# Substitutions in an antibody Fv against TsaE

The target is the tRNA threonylcarbamoyladenosine biosynthesis protein TsaE from a Chloroflexota bacterium.

Target sequence: MGTVHLEITTHSPEQTQEVGSSLGKLARIGDSIFLIGNLGAGKTCFTQGFAWGTGFDGYASSPSFVLVKEYDGRLKVYHIDFYRLDNIEEISELGIDDMMEEGVCVIEWADKAFDSLPQEHLLISFEHLAENERCLRFEPNGNRYQYITDKMREKWNSQ

Starting heavy (HC) and light (LC) chains, each numbered sequentially: VH: QVQLVESGPALVKPTQTLTLTCSFSGFSLLFKYMSVSWIRQPPGKALEWLALIRFIGKKDYSSSLKTRLTISKDTSKSQVVLTMTNMDPVDTATYYCARNKRKFKRRASYFALWGRGTLVTVSS VL: QPVLTQPPSASGTPGQRVTISCSGSSSDFGRFGVSWYQQVPGTAPKLLIYGNDQRPSGVPDRFSGSKSATSASLAISGLQSEDEADYYCAARVDRRRRPYVFGGGTKLTVL

Modelled complex:
């Protein structure tokens, strides 16, 4: 249980995408964004917005069967999903540090493999509150991620 | 499960160029994102790292051999190729390919999976 | 200018504990995790330890590793006859010289 620094409630899939887009506009090469939460909680919806926020003009979808999808914005977005990964040892194959040299990593179900993932990251937890309501809880780990969380708070939380 | 198999000539004459291929069986969708090294071992001697290729195109070579080595990766064939020029009898060795794995914790980088090796003899 | 130094040989009797050292000659030795490999004659090397002290799945817990700033050790407790093999350490030493280097190897004899 980490320290929640920012909490955003969204009231539609479009609003979840808007939160994602705000973060994507802030993204820099080397950023690592971890998304956790149950199926249908909005992680892929958020990632679509994130990719649009980087300037990618296509559609994102869950990479669960292929493990990794790439979106070309102003920087490369590596969209990674560990949901269907049965052999956690295979994560060491993935070369995430190399991906971070060229772009950003957005990792769904990251809690399955924290030991193999960067220690500094932004963790976003998704909770289903109601049919059209989601709670997104931001937990920054590292100075870079504290900075981007502060920028997100300025936009999304007047308090 | 992914397995690695080295292939190439068993005998090479001095001054010739050696080409070795590391083929991956049990193909994984992750091959594009894998890093691979070549390592050799002369008979009765220690292991010697030769080269590494990472998925982003970065290549690293043994400093003593870098002018003689070229490593490349063909994702469509699931292969990594090593070329070594101007072979000499001292280059007689078993040549291995190995899969590099990395973990952020403890800054670990290691050779997790090895092929069985292929003996290359350099002789007239 | 050897980078990773191992004793050329070590020995022990069944049931004993044996340690094999691996010494680095530069400050860069402390930057990166050390790995250890077992090689039974005529076979490919096998990973025993990575990241100084981590055992991959399938490696018996009688194999253990440790590291200081300039030295690493592989320990084998409860020595068995099948542990007779060559043992190698490996690490990155310096980004400017070469990214990976192996120690010279240690031949372990089980008496």
């Amino acid at each position: 249980m980490g320290t929640v620094h920012l909490e955003i409630t969204t009231h539609s899939p479009e609003q979840t995408q808007e939160v994602g887009s705000s973060l994507g506009k802030l993204a820099r090469i080397g950023d690592s964004i971890f998304l956790i939460g149950n199926l249908g909680a909005g992680k892929t919806c958020f990632t679509q917005g994130f990719a649009w926020g980087t300037g990618f003009d296509g559609y994102a979808s869950s990479p669960s069967f292929v493990l990794v999808k790439e979106y070309d914005g102003r920087l490369k977005v590596y969209h990674i999903d560990f949901y269907r990964l049965d052999n956690i040892e295979e994560i060491s194959e993935l070369g995430i540090d190399d991906m971070m040299e060229e772009g950003v990593c957005v990792i769904e179900w990251a809690d399955k493999a924290f030991d193999s993932l960067p220690q500094e990251h932004l963790l976003i937890s998704f909770e289903h509150l109601a049919e059209n309501e989601r709670c997104l809880r931001f937990e920054p780990n590292g100075n870079r991620y504290q900075y981007i969380t502060d920028k997100m708070r300025e936009k999304w939380n007047s308090q | 499960q992914v397995q690695l198999v080295e292939s190439g000539p068993a005998l090479v004459k001095p001054t010739q160029t050696l080409t070795l291929t590391c083929s991956f069986s049990g193909f994984s969708l992750l091959f594009k994102y894998m890093s691979v090294s070549w390592i050799r071992q002369p008979p009765g001697k220690a292991l010697e790292w030769l080269a590494l290729i990472r998925f982003i195109g970065k290549k690293d070579y043994s400093s003593s051999l870098k002018t003689r080595l070229t490593i490349s990766k063909d994702t469509s064939k699931s292969q990594v190729v090593l070329t070594m020029t101007n072979m000499d009898p001292v280059d007689t060795a078993t040549y291995y390919c190995a899969r590099n794995k990395r973990k952020f914790k403890r800054r670990a980088s290691y050779f997790a999976l090895w092929g069985r090796g292929t003996l290359v003899t350099v002789s007239s | 200018q050897p980078v990773l130094t191992q004793p050329p040989s070590a020995s022990g009797t069944p049931g004993q504990r044996v340690t094999i050292s691996c010494s680095g000659s530069s400050s860069d030795f402390g930057r990166f995790g050390v790995s250890w490999y077992q090689q039974v004659p005529g076979t490919a090397p096998k990973l025993l330890i990575y990241g100084n002290d981590q055992r991959p799945s399938g490696v018996p817990d009688r194999f253990s590793g440790s590291k200081s700033a300039t030295s690493a050790s592989l320990a084998i407790s409860g020595l068995q006859s099948e542990d007779e093999a060559d043992y190698y350490c490996a690490a990155r030493v310096d980004r400017r010289r070469r990214p990976y280097v192996f120690g010279g190897g240690t031949k372990l004899t089980v008496l």

All structures and binding effects here come from computational prediction, not laboratory measurement.

## HC Leu29Phe + Tyr33Leu + Arg54His

Do these substitutions loosen the binder's hold? Yes, the predicted hold is far weaker than that of the starting design, our baseline.

In the baseline, HC Leu29 rests on target Val66, and HC Arg54 forms salt bridges with target Asp98 and Glu101. HC Tyr33 lies against target Val68, Leu94 and Met99 while hydrogen bonding to Glu70. The candidate has no reliable pose, perhaps because leucine cannot make that hydrogen bond and histidine is mostly uncharged.

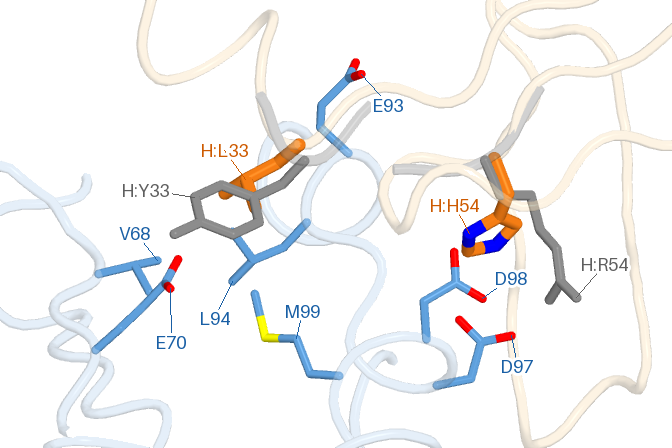
HC Tyr33Leu and Arg54His overlaid on the baseline pose near target Glu70, Leu94 and Asp98, with old side chains gray, new ones orange and target residues blue. These views use one predicted model apiece and draw its polar contacts as dashes; a bond that most other predictions lack is treated as absent in the text.

## HC Tyr33His + Ile56Lys + Phe104Ala

Which way does binding move? Sharply downward in the prediction.

HC Phe104 normally sits against target Ile96, Asp97, Leu117 and Pro118, a mostly nonpolar patch that alanine is probably too small to cover. HC Tyr33 and HC Ile56, which touches target Asp98, Glu101 and Glu102, also change, and no dependable pose emerges.

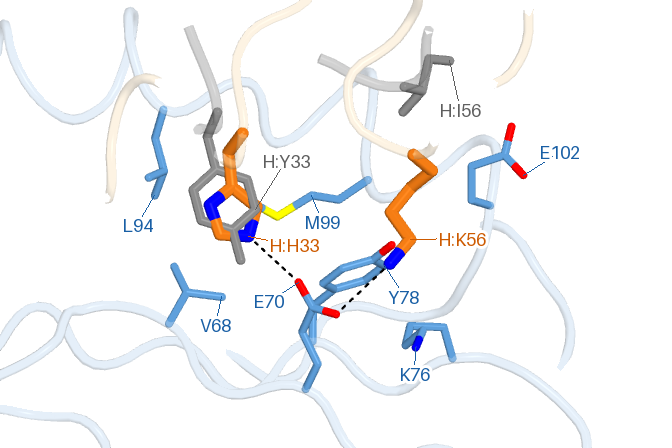
HC Tyr33His and Ile56Lys near target Val68, Glu70, Met99 and Glu102.

## HC Lys58Gln + Phe104Leu

How would this candidate fare against the baseline? Likely far worse.

Neutral glutamine cannot keep HC Lys58's salt bridge to target Glu101, and leucine lacks HC Phe104's broad, flat face. Either loss could explain why the model cannot place this binder with confidence.

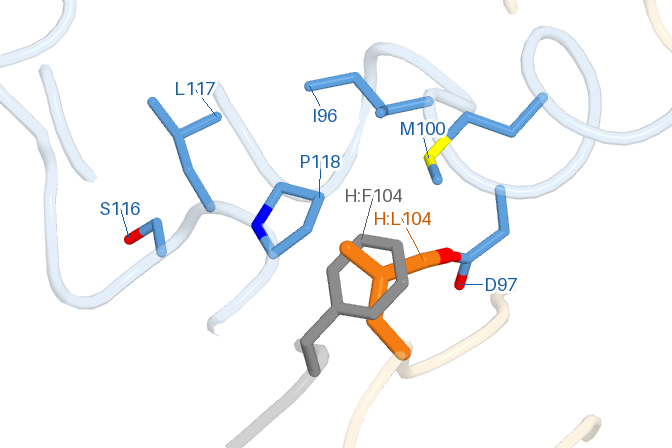
HC Phe104Leu near target Ile96, Met100, Leu117 and Pro118.

## HC Tyr33Asn + Ile56Asp + Tyr110Phe + LC Ser57Asp

Does this set weaken the grip? Yes, the modelled grip is much weaker.

HC Tyr110 and LC Ser57 only graze target Ser92 and Glu89, respectively. The docking more plausibly turns uncertain because HC Asn33 lacks a ring and HC Asp56 brings negative charge to an acidic surface.

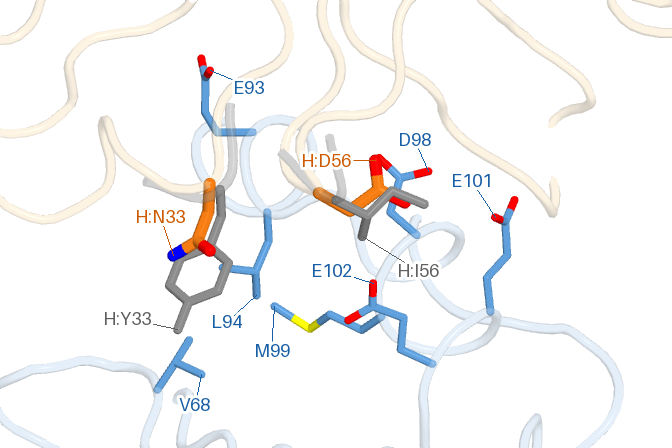
HC Tyr33Asn and Ile56Asp overlaid on the baseline pose near target Val68, Asp98 and Glu102.

## HC Phe55Leu + Arg102Phe + Arg106Tyr

In which direction does binding shift? Strongly upward in the prediction, and all three substitutions enter the baseline.

HC Leu55 keeps phenylalanine's contacts with target Asp98 and Met99 but lets go of Gly95. HC Phe102 gives up arginine's salt bridge to target Asp97, still packs there, and adds a backbone hydrogen bond with Ser92. HC Tyr106 hydrogen bonds to target Asp115, where arginine had no stable partner.

Elsewhere, HC Ser35 gains a hydrogen bond to target Asp98, and HC Lys58 a salt bridge to Glu102. Fit may matter more than extra positive charge, though no single substitution can take the credit.

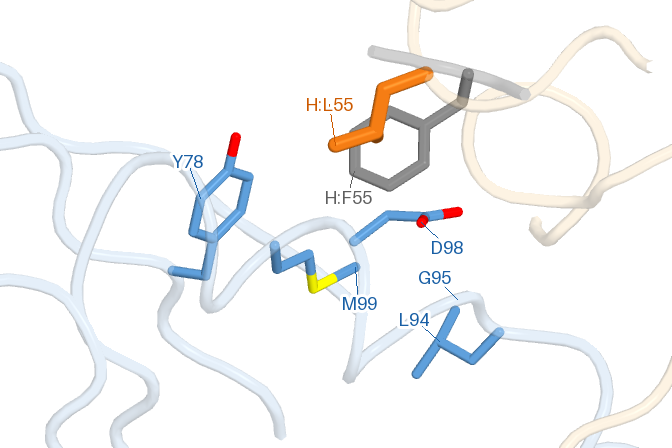
HC Phe55Leu near target Tyr78, Gly95, Asp98 and Met99.

## HC Tyr33Lys + Arg99Tyr + Phe104Leu + Tyr110Leu

How would these four compare with the new baseline? Likely far worse, with no trustworthy pose.

Here the baseline's HC Tyr33 also touches target Tyr78, and HC Phe104 reaches Met100 and Ser116. Replacing both rings probably costs considerable packing. HC Arg99's salt bridge to target Glu93 goes too, while HC Tyr110 has little contact to lose.

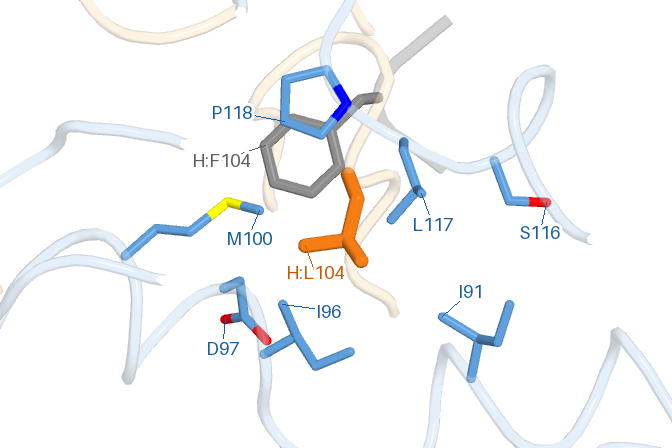
HC Phe104Leu near target Ile96, Met100 and Leu117.

## HC Leu29Arg + Tyr33Arg + Phe104Tyr

Is the hold reduced? Yes, the predicted loss is large, and the pose is unresolved.

Arginines seem ill suited to target Val66 and Val68, the nonpolar partners of HC Leu29 and Tyr33. HC Tyr104 keeps a ring, but its added hydroxyl cannot be judged separately.

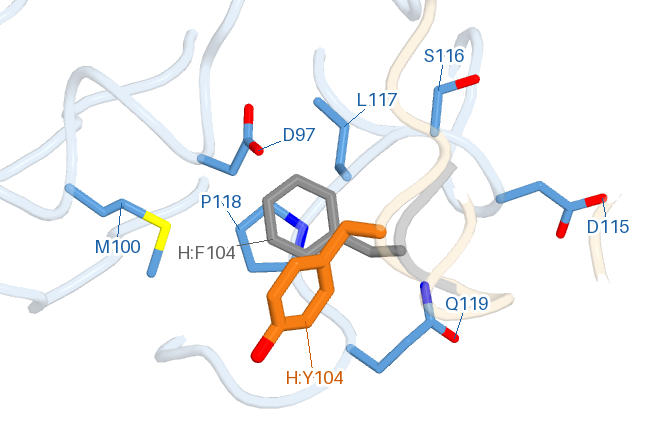
HC Phe104Tyr overlaid on the baseline pose near target Met100, Leu117 and Pro118.

## HC Leu29Ile + Tyr33Lys

Where does binding go with this pair? Steeply downward in the model, which finds no convincing pose.

Isoleucine is a mild change beside target Val66, so suspicion falls on HC Lys33. It could pair with target Glu70, but would hardly reproduce tyrosine's packing across Val68, Tyr78, Leu94 and Met99.

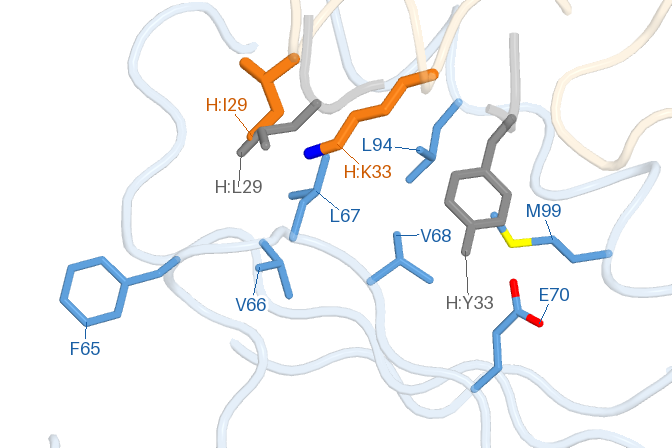
HC Tyr33Lys and Leu29Ile overlaid on the baseline pose near target Val66, Val68 and Glu70.

## HC Arg54Asn + Lys58Glu + Lys105Ser

How would the binder do with these changes? Likely far worse than the baseline.

All three original residues form salt bridges: HC Arg54 with target Asp98 and Glu101, HC Lys58 with Glu101 and Glu102, and HC Lys105 with Asp115. Removing them and facing the acids with a glutamate plausibly explains the lack of a settled pose.

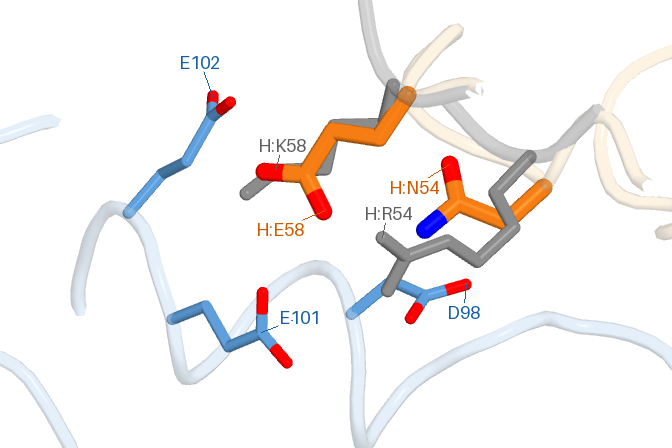
HC Lys58Glu and Arg54Asn overlaid on the baseline pose near target Asp98, Glu101 and Glu102.

## HC Arg54Ser + Asn100Ile + Phe102Ile

Does this trio loosen the hold? Yes, greatly, in a prediction that yields no reliable pose.

Serine cannot supply HC Arg54's salt bridges. HC Asn100 only brushes target Ser92 and Glu93, but branched isoleucines there and at HC 102 might disturb the loop's backbone bond with Ser92.

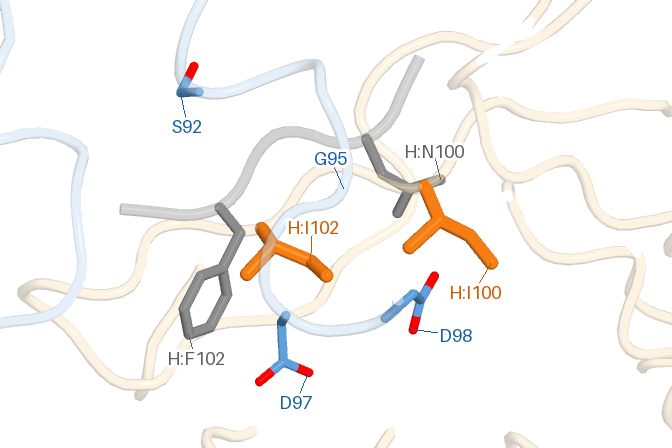
HC Phe102Ile and Asn100Ile near target Ser92, Gly95 and Asp97.

## HC Tyr33Lys + Phe104Leu

Which way does binding turn? Far downward, as computed.

Only the rings facing the target's Val68 and Leu117 patches are replaced, yet the pose is again uncertain. At least one of them therefore appears important.

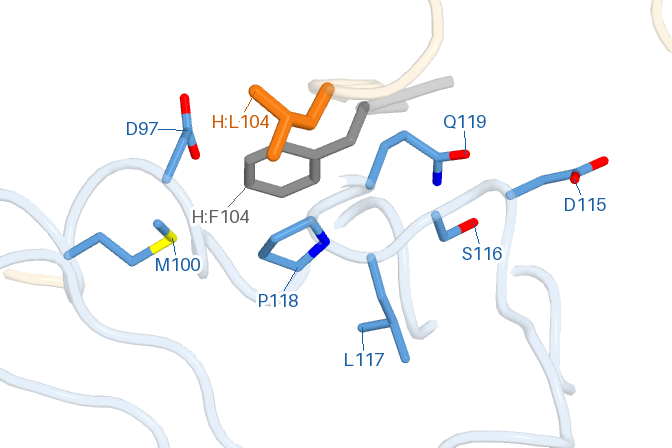
HC Phe104Leu overlaid on the baseline pose near target Met100, Leu117 and Pro118.

## HC Lys32Arg + Leu55Phe + Phe102Arg

How would this candidate stand against the baseline? Likely far worse.

HC Arg32 keeps lysine's salt bridge to target Glu70, HC Phe55 adds contact with Tyr78, and HC Arg102 regains the Asp97 salt bridge. However, HC Ser35 loses its bond to target Asp98, HC Tyr33 its packing on Glu70, and HC Phe104 its contact with Met100. Local gains may come at the expense of the overall fit.

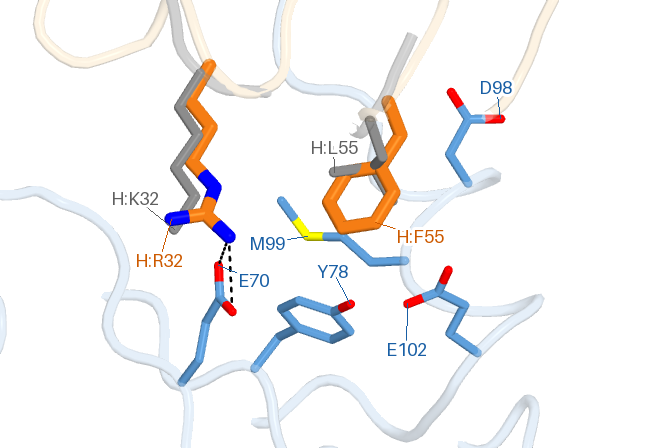
HC Leu55Phe and Lys32Arg near target Glu70, Tyr78 and Met99.

## HC Leu29Ser + Ile56Met + Gly57Asp + Arg99Ser

Do these substitutions weaken the hold? No, the predicted hold is firmer, and all four join the baseline.

HC Met56 reaches target Glu102, whereas isoleucine no longer had a stable contact. HC Ser99 replaces the salt bridge to target Glu93 with a hydrogen bond. HC Ser29 only skims target Val66, and HC Asp57, like glycine, has no lasting partner.

The smaller side chains may let the binder settle closer: HC Tyr33 gains a backbone bond with target Gly95, and HC Leu30 trades contact with Leu67 for Glu93.

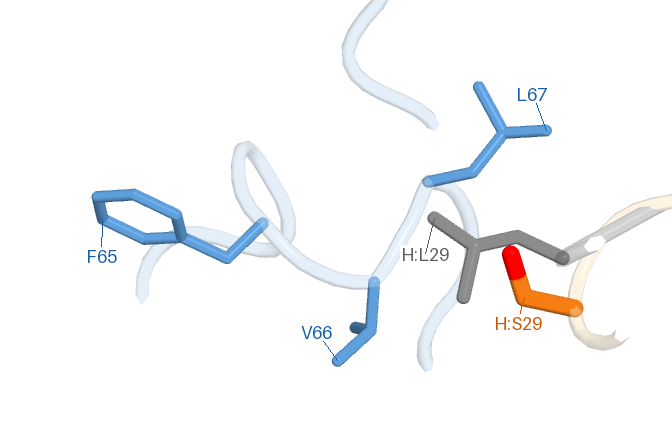
HC Leu29Ser near target Phe65, Val66 and Leu67.

## HC Phe27Asp + Leu55Phe + Lys103Arg

In which direction does binding change? Downward, according to the model.

HC Asp27 loses phenylalanine's faint contact with target Glu90 and might be repelled by it. HC Arg103 keeps the salt bridge to target Glu89 but drops lysine's packing on Ser92. HC Phe55 touches the same residues as leucine, so the contacts reveal no cost there.

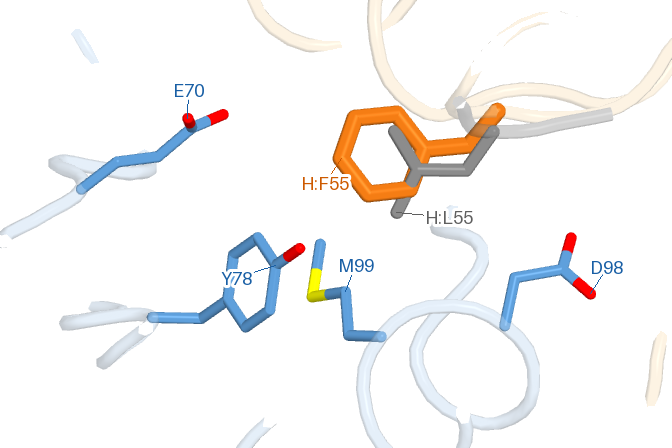
HC Leu55Phe near target Tyr78, Asp98 and Met99.

## LC Phe29Leu + Arg97Glu

How would this pair fare? Likely on par with the baseline, which stays unchanged.

Neither position steadily touches the target, before or after. Neighboring LC Arg98 loses salt bridges to target Asp97 and Asp98, suggesting that these contribute little.

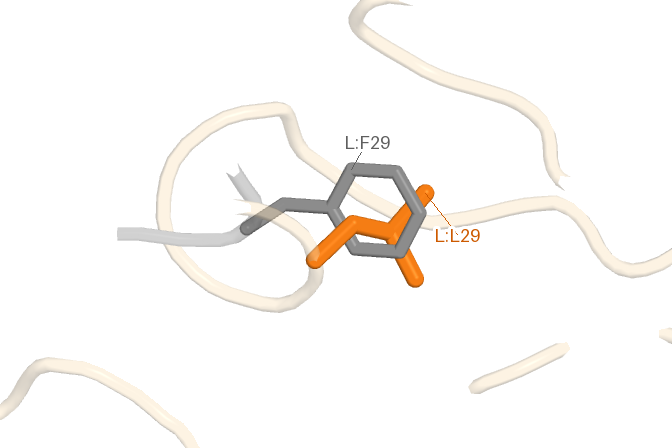
LC Phe29Leu, with no target residue close enough to be drawn.

## HC Ser99Arg + Phe104His

Does the grip suffer? Yes, it is predicted to be far weaker, with no dependable pose.

Arginine at HC 99 paired with target Glu93 in earlier baselines, so HC His104 is the likelier cause. Its smaller, polar ring seems a poor match for target Ile96, Met100 and Leu117.

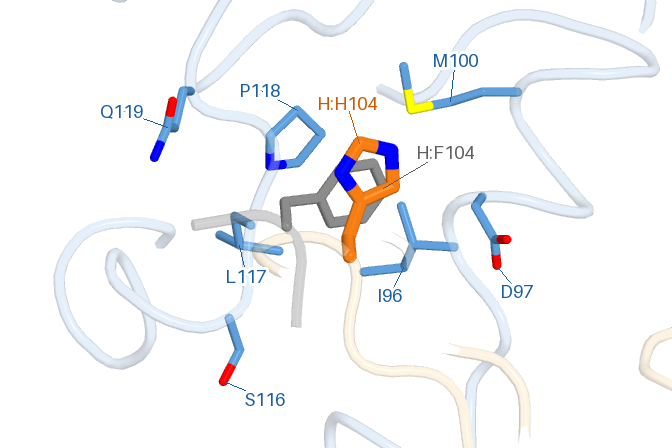
HC Phe104His near target Ile96, Met100, Leu117 and Pro118.

## HC Ala112Gly + LC Arg95Asn

Which way does binding move? Upward in the prediction, and both substitutions are kept.

HC Gly112 just touches target Glu93, which alanine did not steadily reach, and LC 95 has no stable target contact either way. HC Leu30 regains target Leu67, and HC Lys101 adds a hydrogen bond to Ser92. The benefit may be indirect, since the substituted residues' contacts explain little.

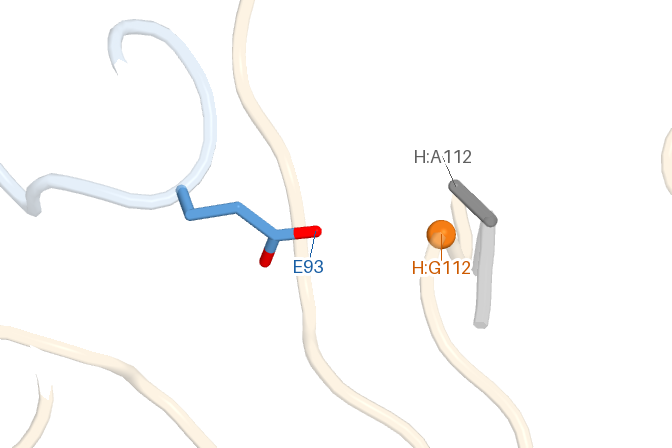
HC Ala112Gly near target Glu93.

## What TsaE asks of a binder

The best design carries HC Leu29Ser + Phe55Leu + Ile56Met + Gly57Asp + Arg99Ser + Arg102Phe + Arg106Tyr + Ala112Gly + LC Arg95Asn. Its modelled interface is confident, and its predicted binding is far better than the starting design's.

Final sequences: VH: QVQLVESGPALVKPTQTLTLTCSFSGFSSLFKYMSVSWIRQPPGKALEWLALIRLMDKKDYSSSLKTRLTISKDTSKSQVVLTMTNMDPVDTATYYCASNKFKFKYRASYFGLWGRGTLVTVSS VL: QPVLTQPPSASGTPGQRVTISCSGSSSDFGRFGVSWYQQVPGTAPKLLIYGNDQRPSGVPDRFSGSKSATSASLAISGLQSEDEADYYCAARVDNRRRPYVFGGGTKLTVL

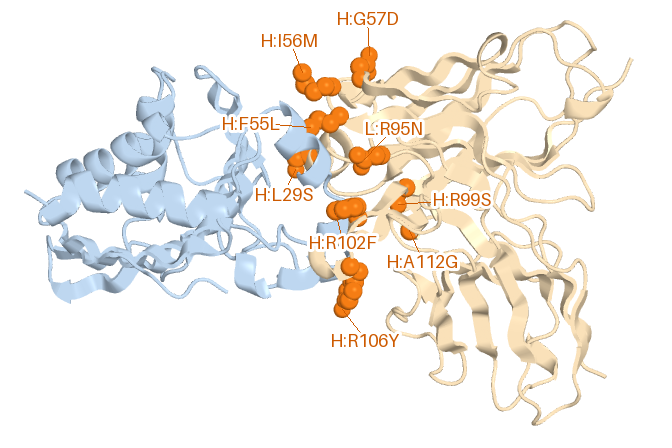
The final complex, with the target pale blue, the binder pale orange and side chains that differ from the start as orange spheres.

The predictions favor two aromatic anchors. HC Tyr33 covers target Val68, Tyr78, Leu94 and Met99 while bonding to Glu70, and HC Phe104 covers Ile96, Met100, Leu117 and Pro118. Every candidate replacing either fares far worse in the model, although always alongside other changes.

Around these anchors, the predictions favor positive side chains facing the target's acids: HC Lys32 at Glu70, HC Arg54 and Lys58 at Asp98, Glu101 and Glu102, HC Lys101 and Lys103 at Glu89, and HC Lys105 at Asp115. Positive charge is not needed everywhere, though. HC Leu55, Phe102 and Tyr106 are favored as a group, as are small polar HC Ser29 and Ser99 with flexible Met56.

The modelled results argue against replacing the two rings, stripping the charge from HC 54 or 58, or judging a substitution by a new salt bridge alone.